# Reading a minibinder's interface with a bacterial DUF1643 protein

The target is a bacterial DUF1643 domain-containing protein, and the sequence used here may cover just one domain of it. Its binding site is a mostly helical surface with an adjoining loop.

Target sequence: MERAAVISACGAYRYSLTRRWSDAPLLPFVMLNPSTADAKEDDPTIRRCIGFARREGAGGLIVANLYALRAPAPEALWSARDPIGPKNRRTLIGLAAQAVAQSLPIICAWGALARQDQIDGALLMFQASGARLACLGRTQRGAPRHPLYVRADQPLEHFS

The starting design is a 68-residue minibinder: SEAEIAALHAYFLRLLELIVDPDGDKKEYREAMSKHKKTVKDSKSKEVKELGKFMYKVIRMFAKWAAQ

Backbone model:
């Protein structure tokens, strides 16, 4: 399995994380923010995403985030000067372009804590690009659930 | 038509790539924007015109963010 991450020179941002086990296309996930853990080891979230991507017949996964700032808890995002990160919009545009080119859905999984302005910006861009959106279920308020809060057998659902 | 929609998606994604790249080619941006606008203007499809209008709003939003 190939393991990669795009981390800023200063180390504060992880723009993407990749796991590849075959030549088939990578299933894209968009979550809230990366943890501070080393990208070489899979945390419980990435292990769950690997399970979903294998089930869907993908050759791997690519994870991007609404906020690229590496933080142990989401609360730290709201005290940071720039939780999104200077290259994160480029990362999300590239992820959408790849998903459209490969005819794959974008798996939205950022949970209930994201701020609405960042959600709206990402969704508008994904929708205008022609990307299909999916999720692993929704909270009562409609947010796409984080992978750790759903069963391993949770089917993909349409998200809009 | 499907061809017009596909063309708009390609122009849209290229325009966003150029906006968020600090070294983005300004001539290429103007050419892609011209093609996007022409596709919308020349189309008889209400769907194409509505998509183009929506895309233009998103392009302006990204340009504003890139200027911050």
């Amino acid at each position: 399995m190939e393991r990669a991450a795009v981390i800023s020179a200063c180390g504060a941002y992880r723009y993407s994380l990749t796991r590849r086990w075959s030549d088939a296309p990578l299933l894209p996930f968009v979550m809230l923010n990366p943890s501070t853990a080393d990208a070489k080891e899979d945390d419980p979230t990435i292990r769950r995403c690997i399970g979903f991507a294998r089930r869907e017949g993908a050759g791997g996964l690519i994870v991007a985030n609404l906020y690229a700032l590496r933080a142990p808890a989401p609360e730290a995002l709201w005290s940071a000067r720039d939780p999104i990160g200077p290259k994160n919009r480029r990362t999300l545009i590239g992820l959408a372009a790849q998903a459209v080119a490969q005819s794959l859905p974008i798996i939205c999984a950022w949970g209930a804590l994201a701020r609405q302005d960042q959600i709206d910006g990402a969704l508008l861009m994904f929708q205008a690009s022609g990307a299909r959106l999916a999720c692993l279920g929704r909270t009562q308020r409609g947010a796409p659930r984080h992978p750790l809060y759903v069963r391993a057998d949770q089917p993909l659902e349409h998200f809009s | 038509s499907e061809a017009e929609i596909a063309a708009l998606h390609a122009y849209f994604l290229r325009l966003l790539e150029l906006i968020v790249d600090p070294d983005g080619d300004k001539k290429e941006y103007r050419e892609a924007m011209s093609k996007h606008k022409k596709t919308v203007k020349d189309s008889k499809s209400k769907e194409v015109k509505e998509l183009g209008k929506f895309m233009y709003k998103v392009i302006r939003m990204f340009a504003k963010w890139a200027a911050q």

On the target, one helical stretch contributes Arg89, Arg90, Ile93, Ala96 and Ala97. Another contributes Gly121, Leu124, Met125, Gln127, Ala128 and Ser129, followed by the loop residue Gly130. The binder meets this surface with its first and third helices.

All structures and effects on binding described here are computed predictions, not measurements. Each mutant is compared with the baseline, meaning the best design so far, which at first is the starting design.

## The third helix opposite target Leu124

Which is predicted to bind the target more tightly, the p.Val58Ile mutant or the baseline? The baseline is, by a wide margin. Val58, on the binder's third helix, rests against target Leu124 and Met125. Isoleucine is also hydrophobic and branched, and only one carbon larger, yet the mutant cannot be placed reliably on the target. This suggests there is little spare room around the valine.

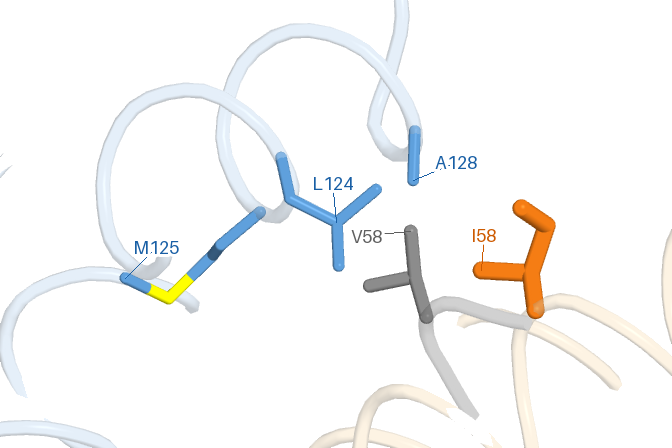
Close-up of p.Val58Ile, with the old side chain in gray, the new one in orange and target Leu124, Met125 and Ala128 in blue. Throughout, dashed lines are the polar contacts of just the one model drawn; only those that persist from model to model count as bonds in the text.

If the binder carried p.Phe54Tyr, would its predicted binding get stronger? No, it is expected to weaken sharply instead. One turn earlier on the same helix, binder Phe54 lies across target Leu124, Gln127 and Ala128. Tyrosine keeps only the Ala128 contact. Its added hydroxyl may be hard to accommodate where a nonpolar ring previously sits.

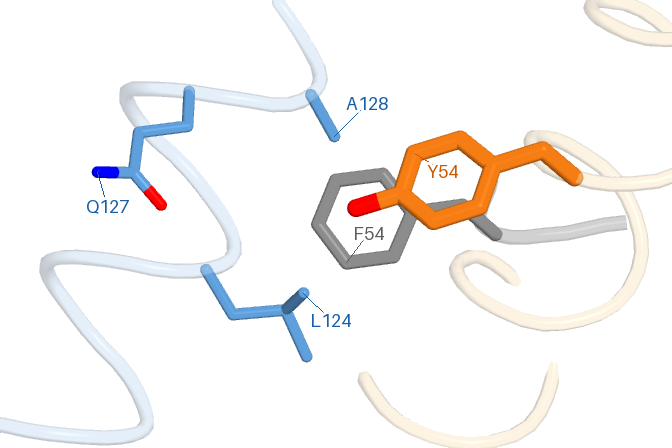
The p.Phe54Tyr substitution beside target Leu124, Gln127 and Ala128.

## Along the binder's first helix

Is p.Val20Gln a gain, a loss or neutral for binding? It is predicted to be neutral. Binder Val20 contacts target Arg90 and Ile93 and makes a backbone hydrogen bond to Arg90. Glutamine still touches these residues and reaches target Gly94, but the binder shifts, and its Ile19 now makes the bond to Arg90.

Binder Leu13 and Val58 gain contacts with target Ala101 and Ala128, respectively, while binder His9 leaves target Ser129 and Gly130, and binder Phe12 leaves Ala128. The changes appear to cancel, and the baseline keeps valine.

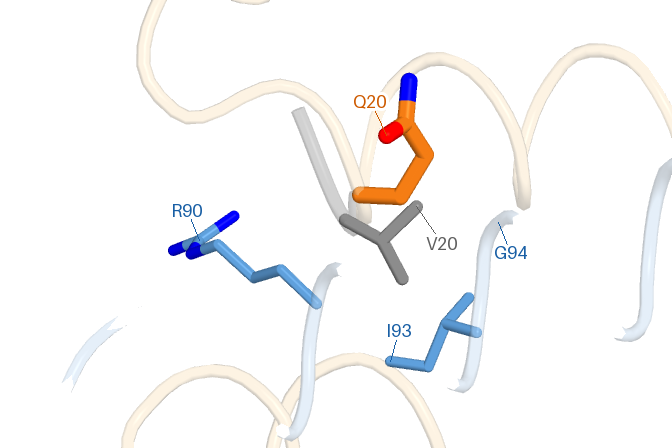
The p.Val20Gln substitution near target Arg90, Ile93 and Gly94, with the old binder overlaid on the new pose.

What is the best estimate for p.Phe12Leu: does it strengthen, weaken or preserve binding? It weakens binding greatly, by this computed estimate. Binder Phe12 covers target Ala128 and Ser129, whereas the smaller leucine reaches only Ala128. Elsewhere, binder Val58 picks up target Ala128 and binder Trp65 gains a backbone hydrogen bond to target Arg89, without making up the loss. The broad phenyl ring probably fits this surface better.

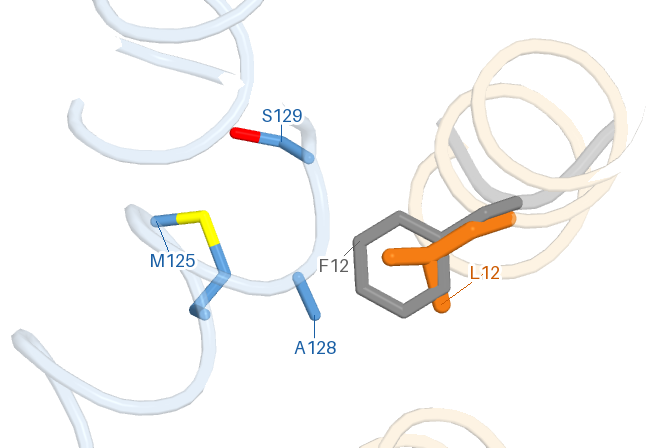
The p.Phe12Leu substitution beside target Met125, Ala128 and Ser129.

How does p.His9Ile change binding? It severely erodes predicted binding. Binder His9 sits against target Ser129 and Gly130, where helix gives way to loop. With isoleucine, no dependable bound arrangement emerges. A flat, polar ring may suit this helix end, with its serine hydroxyl and backbone groups, better than a branched hydrocarbon does.

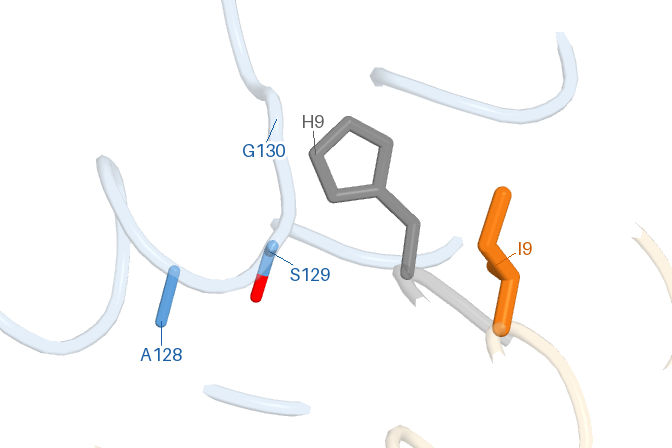
The p.His9Ile substitution beside target Ala128, Ser129 and Gly130.

## Around target Gln127 and Ala128

Between the p.Phe54His mutant and the baseline, which should bind more tightly? The prediction strongly favors the baseline. Histidine retains a ring where binder Phe54 meets target Leu124, Gln127 and Ala128, but the modelled complex becomes uncertain. As with tyrosine, added polarity is a plausible cause, and being aromatic does not seem to be enough.

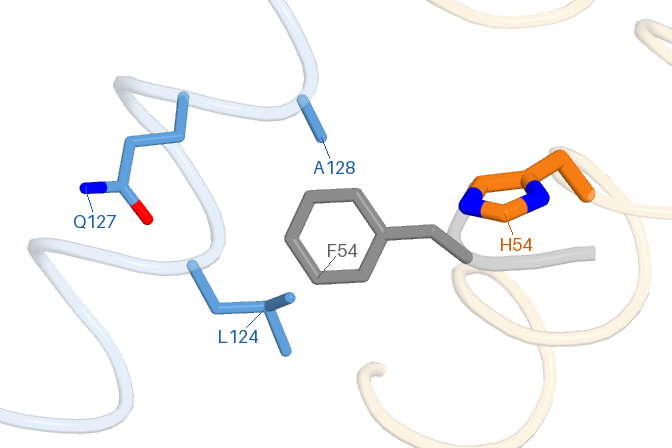
The p.Phe54His substitution with target Leu124, Gln127 and Ala128.

Would a binder carrying p.Leu51Phe hold the target more strongly? No, its predicted binding is far weaker. Leu51, on the binder's third helix, only grazes target Ala128. A larger hydrophobic residue might seem able to close the gap, but this mutant has no well-defined position on the target. The ring could crowd the interface or the binder's own helices, though the contacts do not settle the cause.

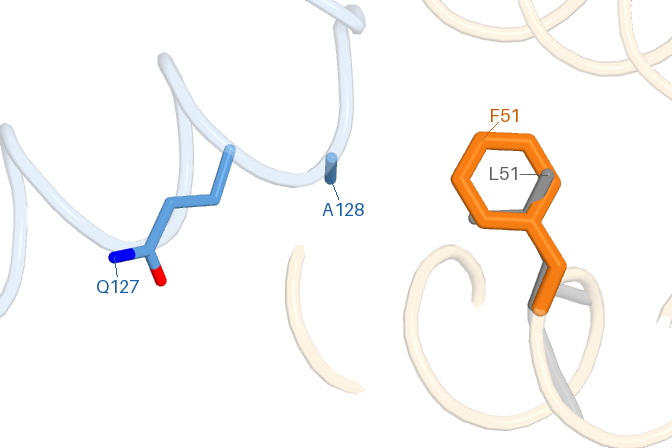
The p.Leu51Phe mutant overlaid on the earlier design's pose, near target Gln127 and Ala128.

Does p.Phe54Ser count as a gain, a loss or neutral? It is a large predicted loss. Serine is small and polar, so it offers little of the surface that binder Phe54 lays over target Leu124, Gln127 and Ala128. No trustworthy docking results, which is consistent with a need for nonpolar bulk here.

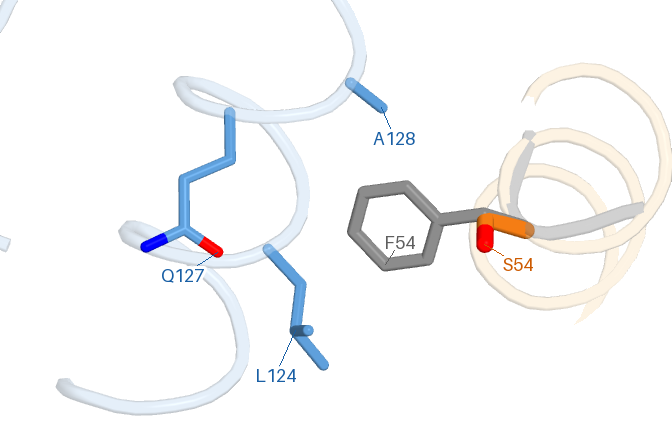
The p.Phe54Ser mutant overlaid on the earlier design's pose, near target Leu124, Gln127 and Ala128.

## The edge by target Arg89 and Arg90

Would you estimate that p.Asp21Trp strengthens, weakens or preserves binding? It weakens it substantially, according to the prediction. Asp21, in the loop after the binder's first helix, just brushes target Arg90, and tryptophan finds no consistent partner. The binder shifts: its Leu13 gains target Val100 and Ala101, and its Leu16 gains target Ala97. Meanwhile, its His9 loses target Ser129 and Gly130, and its Phe12 loses target Ala128. The same losses accompany the neutral p.Val20Gln, so they cannot alone explain the drop.

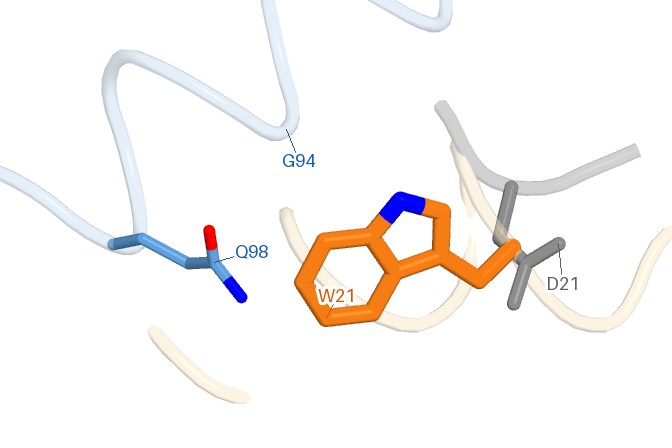
The p.Asp21Trp substitution near target Gly94 and Gln98, with the old binder overlaid on the new pose.

Briefly, what does p.Trp65Ala do to binding? It boosts predicted binding, and this mutant becomes the baseline. Trp65, near the end of the binder's third helix, leans on target Arg89, which alanine scarcely reaches. Less contact thus goes with a better result. Perhaps the bulky, rigid indole fits awkwardly at this edge, although the contacts alone do not show why.

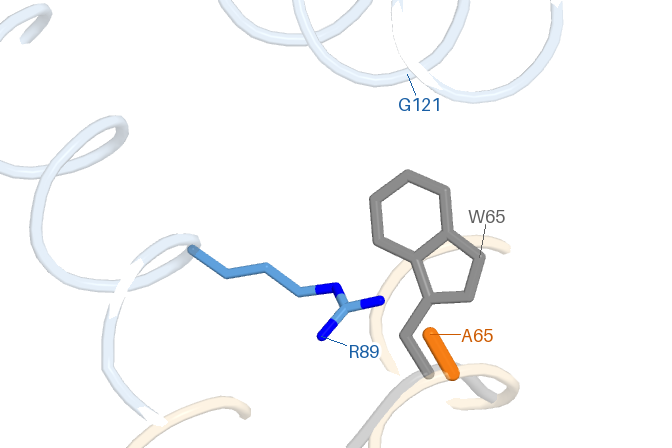
The p.Trp65Ala substitution beside target Arg89 and Gly121.

## The binder's third and second helices

Set p.Phe54Leu against the baseline, now carrying Ala65: which binds more tightly? Neither, as they look equivalent in the prediction. Leucine at binder position 54 keeps target Gln127 and Ala128 but gives up Leu124, which binder Lys57 now touches. Binder His9 also loses target Gly130.

Leucine is tolerated where tyrosine, histidine and serine are not, suggesting that hydrophobic character matters more than a ring, although those mutants carry Trp65. The baseline retains Phe54.

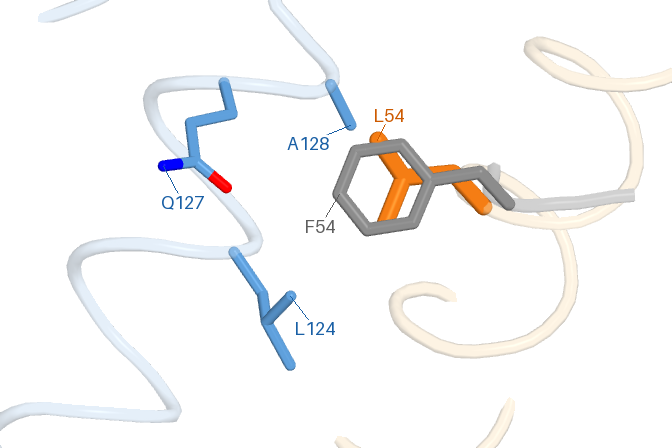
The p.Phe54Leu substitution beside target Leu124, Gln127 and Ala128.

If the binder carried p.Asp42Glu, would binding get stronger? No, it is expected to stay about the same. Position 42 lies on the binder's second helix, and neither side chain makes lasting contact with the target. Keeping the negative charge while adding one carbon probably matters little away from the interface. Asp42 stays.

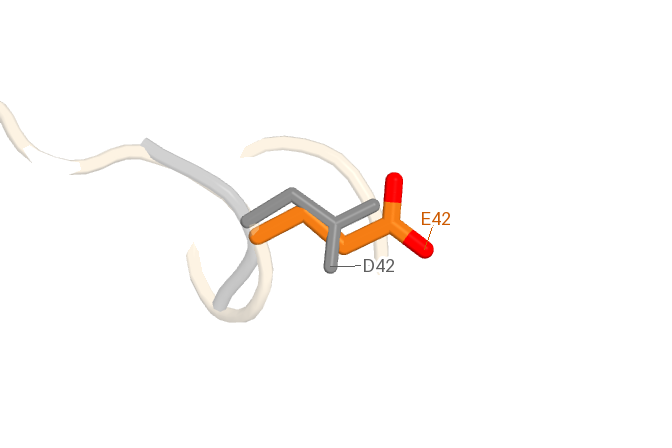
The p.Asp42Glu substitution, with no target residue close enough to be drawn.

## The first helix opposite target Ser129

How should p.Phe12His be classed: gain, loss or neutral? It is a loss, and the predicted drop is steep. Binder Phe12 rests on target Ala128 and Ser129, while the histidine mutant has no convincing bound position. Leucine offers hydrophobicity without a ring, and histidine a smaller, polar ring. Since both fare poorly, this position seems to need a side chain that is both aromatic and nonpolar.

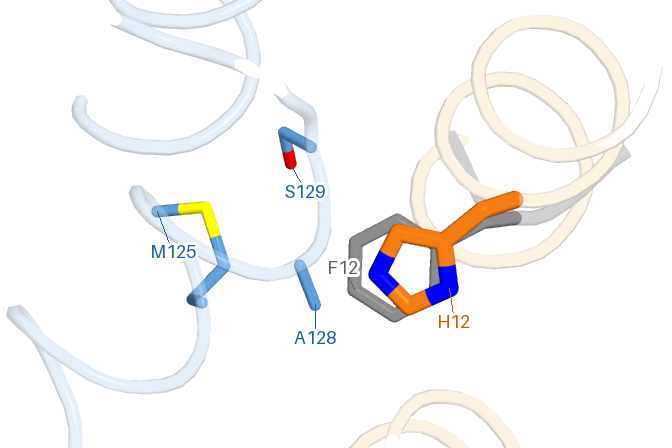
The p.Phe12His substitution with target Met125, Ala128 and Ser129.

By your best estimate, does p.Leu13Asp strengthen, weaken or preserve binding? The computed estimate is that it weakens binding drastically. Binder Leu13 bridges the site's helical stretches by touching target Ala97 and Ser129. With aspartate, the binder's placement becomes unreliable. The likely cost is burying a charged group that prefers water while giving up leucine's nonpolar packing.

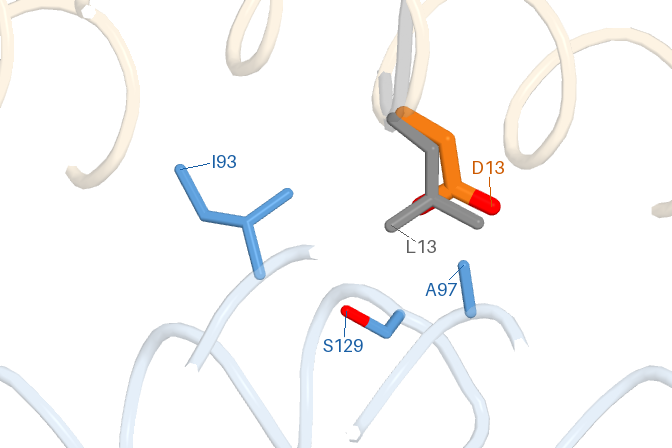
The p.Leu13Asp mutant overlaid on the earlier design's pose, near target Ile93, Ala97 and Ser129.

## Along the binder's third helix

Put simply, how does p.Ala65Arg change binding? It leaves predicted binding essentially as is. Whereas binder Ala65 hardly meets target Arg89, the long arginine side chain forms a hydrogen bond to the backbone of target Asp117. Binder Met61 also gains contact with target Gly121. A hydrogen bond at the rim competes with water, which may explain the lack of benefit. The baseline keeps Ala65.

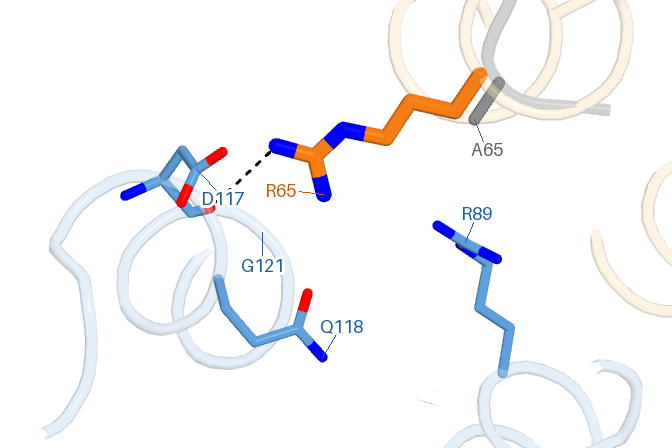
The p.Ala65Arg substitution among target Arg89, Asp117, Gln118 and Gly121.

Which is the tighter binder, the p.Ala65Gln mutant or the baseline? Neither, since their modelled binding is about equal. Glutamine turns alanine's glancing touch on target Arg89 into fuller contact, to no clear advantage, so Ala65 remains. With alanine, arginine and glutamine all comparable, tryptophan's drawback at this binder position seems more likely to be rigid bulk than length.

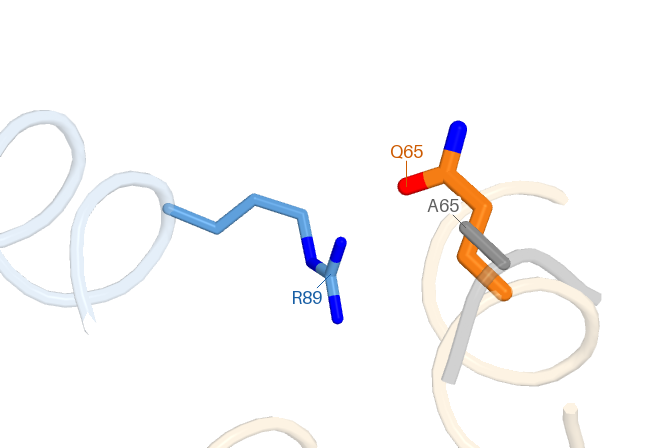
The p.Ala65Gln substitution beside target Arg89.

Would p.Met55Gln make binding stronger? Yes, it is predicted to, and the substitution joins Ala65 in the baseline. Binder Met55 sits against target Ala128. Glutamine, similar in length, keeps that contact and adds a hydrogen bond to the Ala128 backbone. Carbonyls near the end of a helix often lack partners within it, and glutamine's amide can donate a hydrogen bond where methionine cannot. Adding this bond without sacrificing packing plausibly explains the gain.

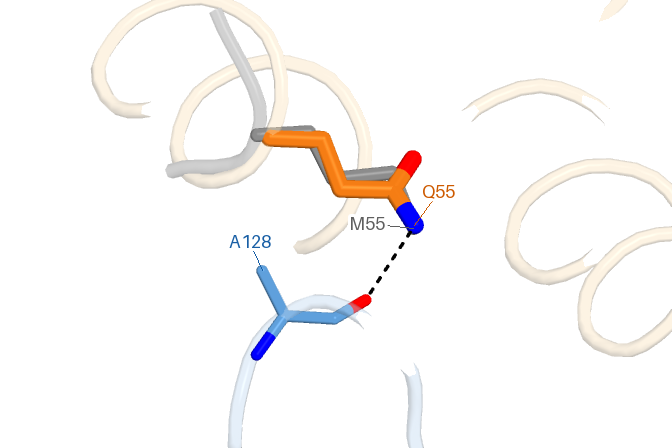
The p.Met55Gln substitution beside target Ala128.

## The interface as a whole

The best design overall carries p.Trp65Ala and p.Met55Gln. It is predicted to bind far better than the starting design, and its interface is modelled with confidence.

Its sequence is: SEAEIAALHAYFLRLLELIVDPDGDKKEYREAMSKHKKTVKDSKSKEVKELGKFQYKVIRMFAKAAAQ

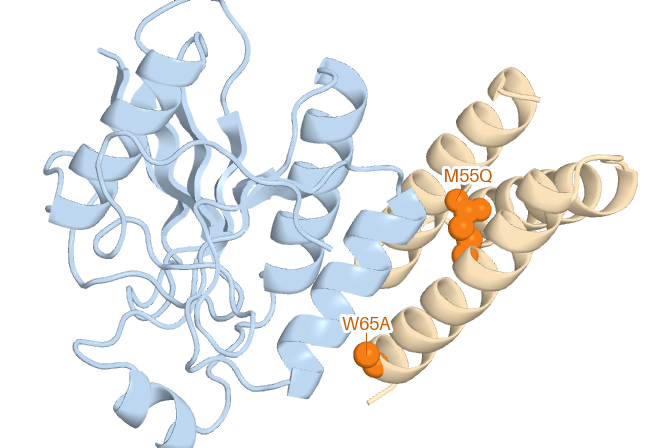
The whole final complex, with the target in pale blue, the binder in pale orange and the side chains that differ from the start as orange spheres.

What does this target want from a binder? The predictions favor a closely fitted hydrophobic center. On the binder's first helix, that means a nonpolar aromatic ring at position 12, over target Met125, Ala128 and Ser129, and leucine at 13, against target Ala97 and Ser129. On its third helix, it means phenylalanine or leucine at 54 and a compact valine at 58, against target Leu124 and Met125. Binder Leu16, Met61 and Phe62 complete the packing around target Ile93, Leu124 and Met125, though no mutant tests their preferences.

Where the target's helix ends, the predictions favor well-placed polar groups: binder His9 beside target Ser129 and Gly130, and binder Gln55 bonded to the backbone of target Ala128. Other binder positions allow some choice, with valine or glutamine at 20, either acidic residue at 42, and alanine, arginine or glutamine at 65.

The predictions argue against polar groups at binder position 54, a negative charge at 13, leucine or histidine at 12, and isoleucine at 9 or 58. They also disfavor large aromatic side chains at the peripheral binder positions 21, 51 and 65, even where such a ring touches the target.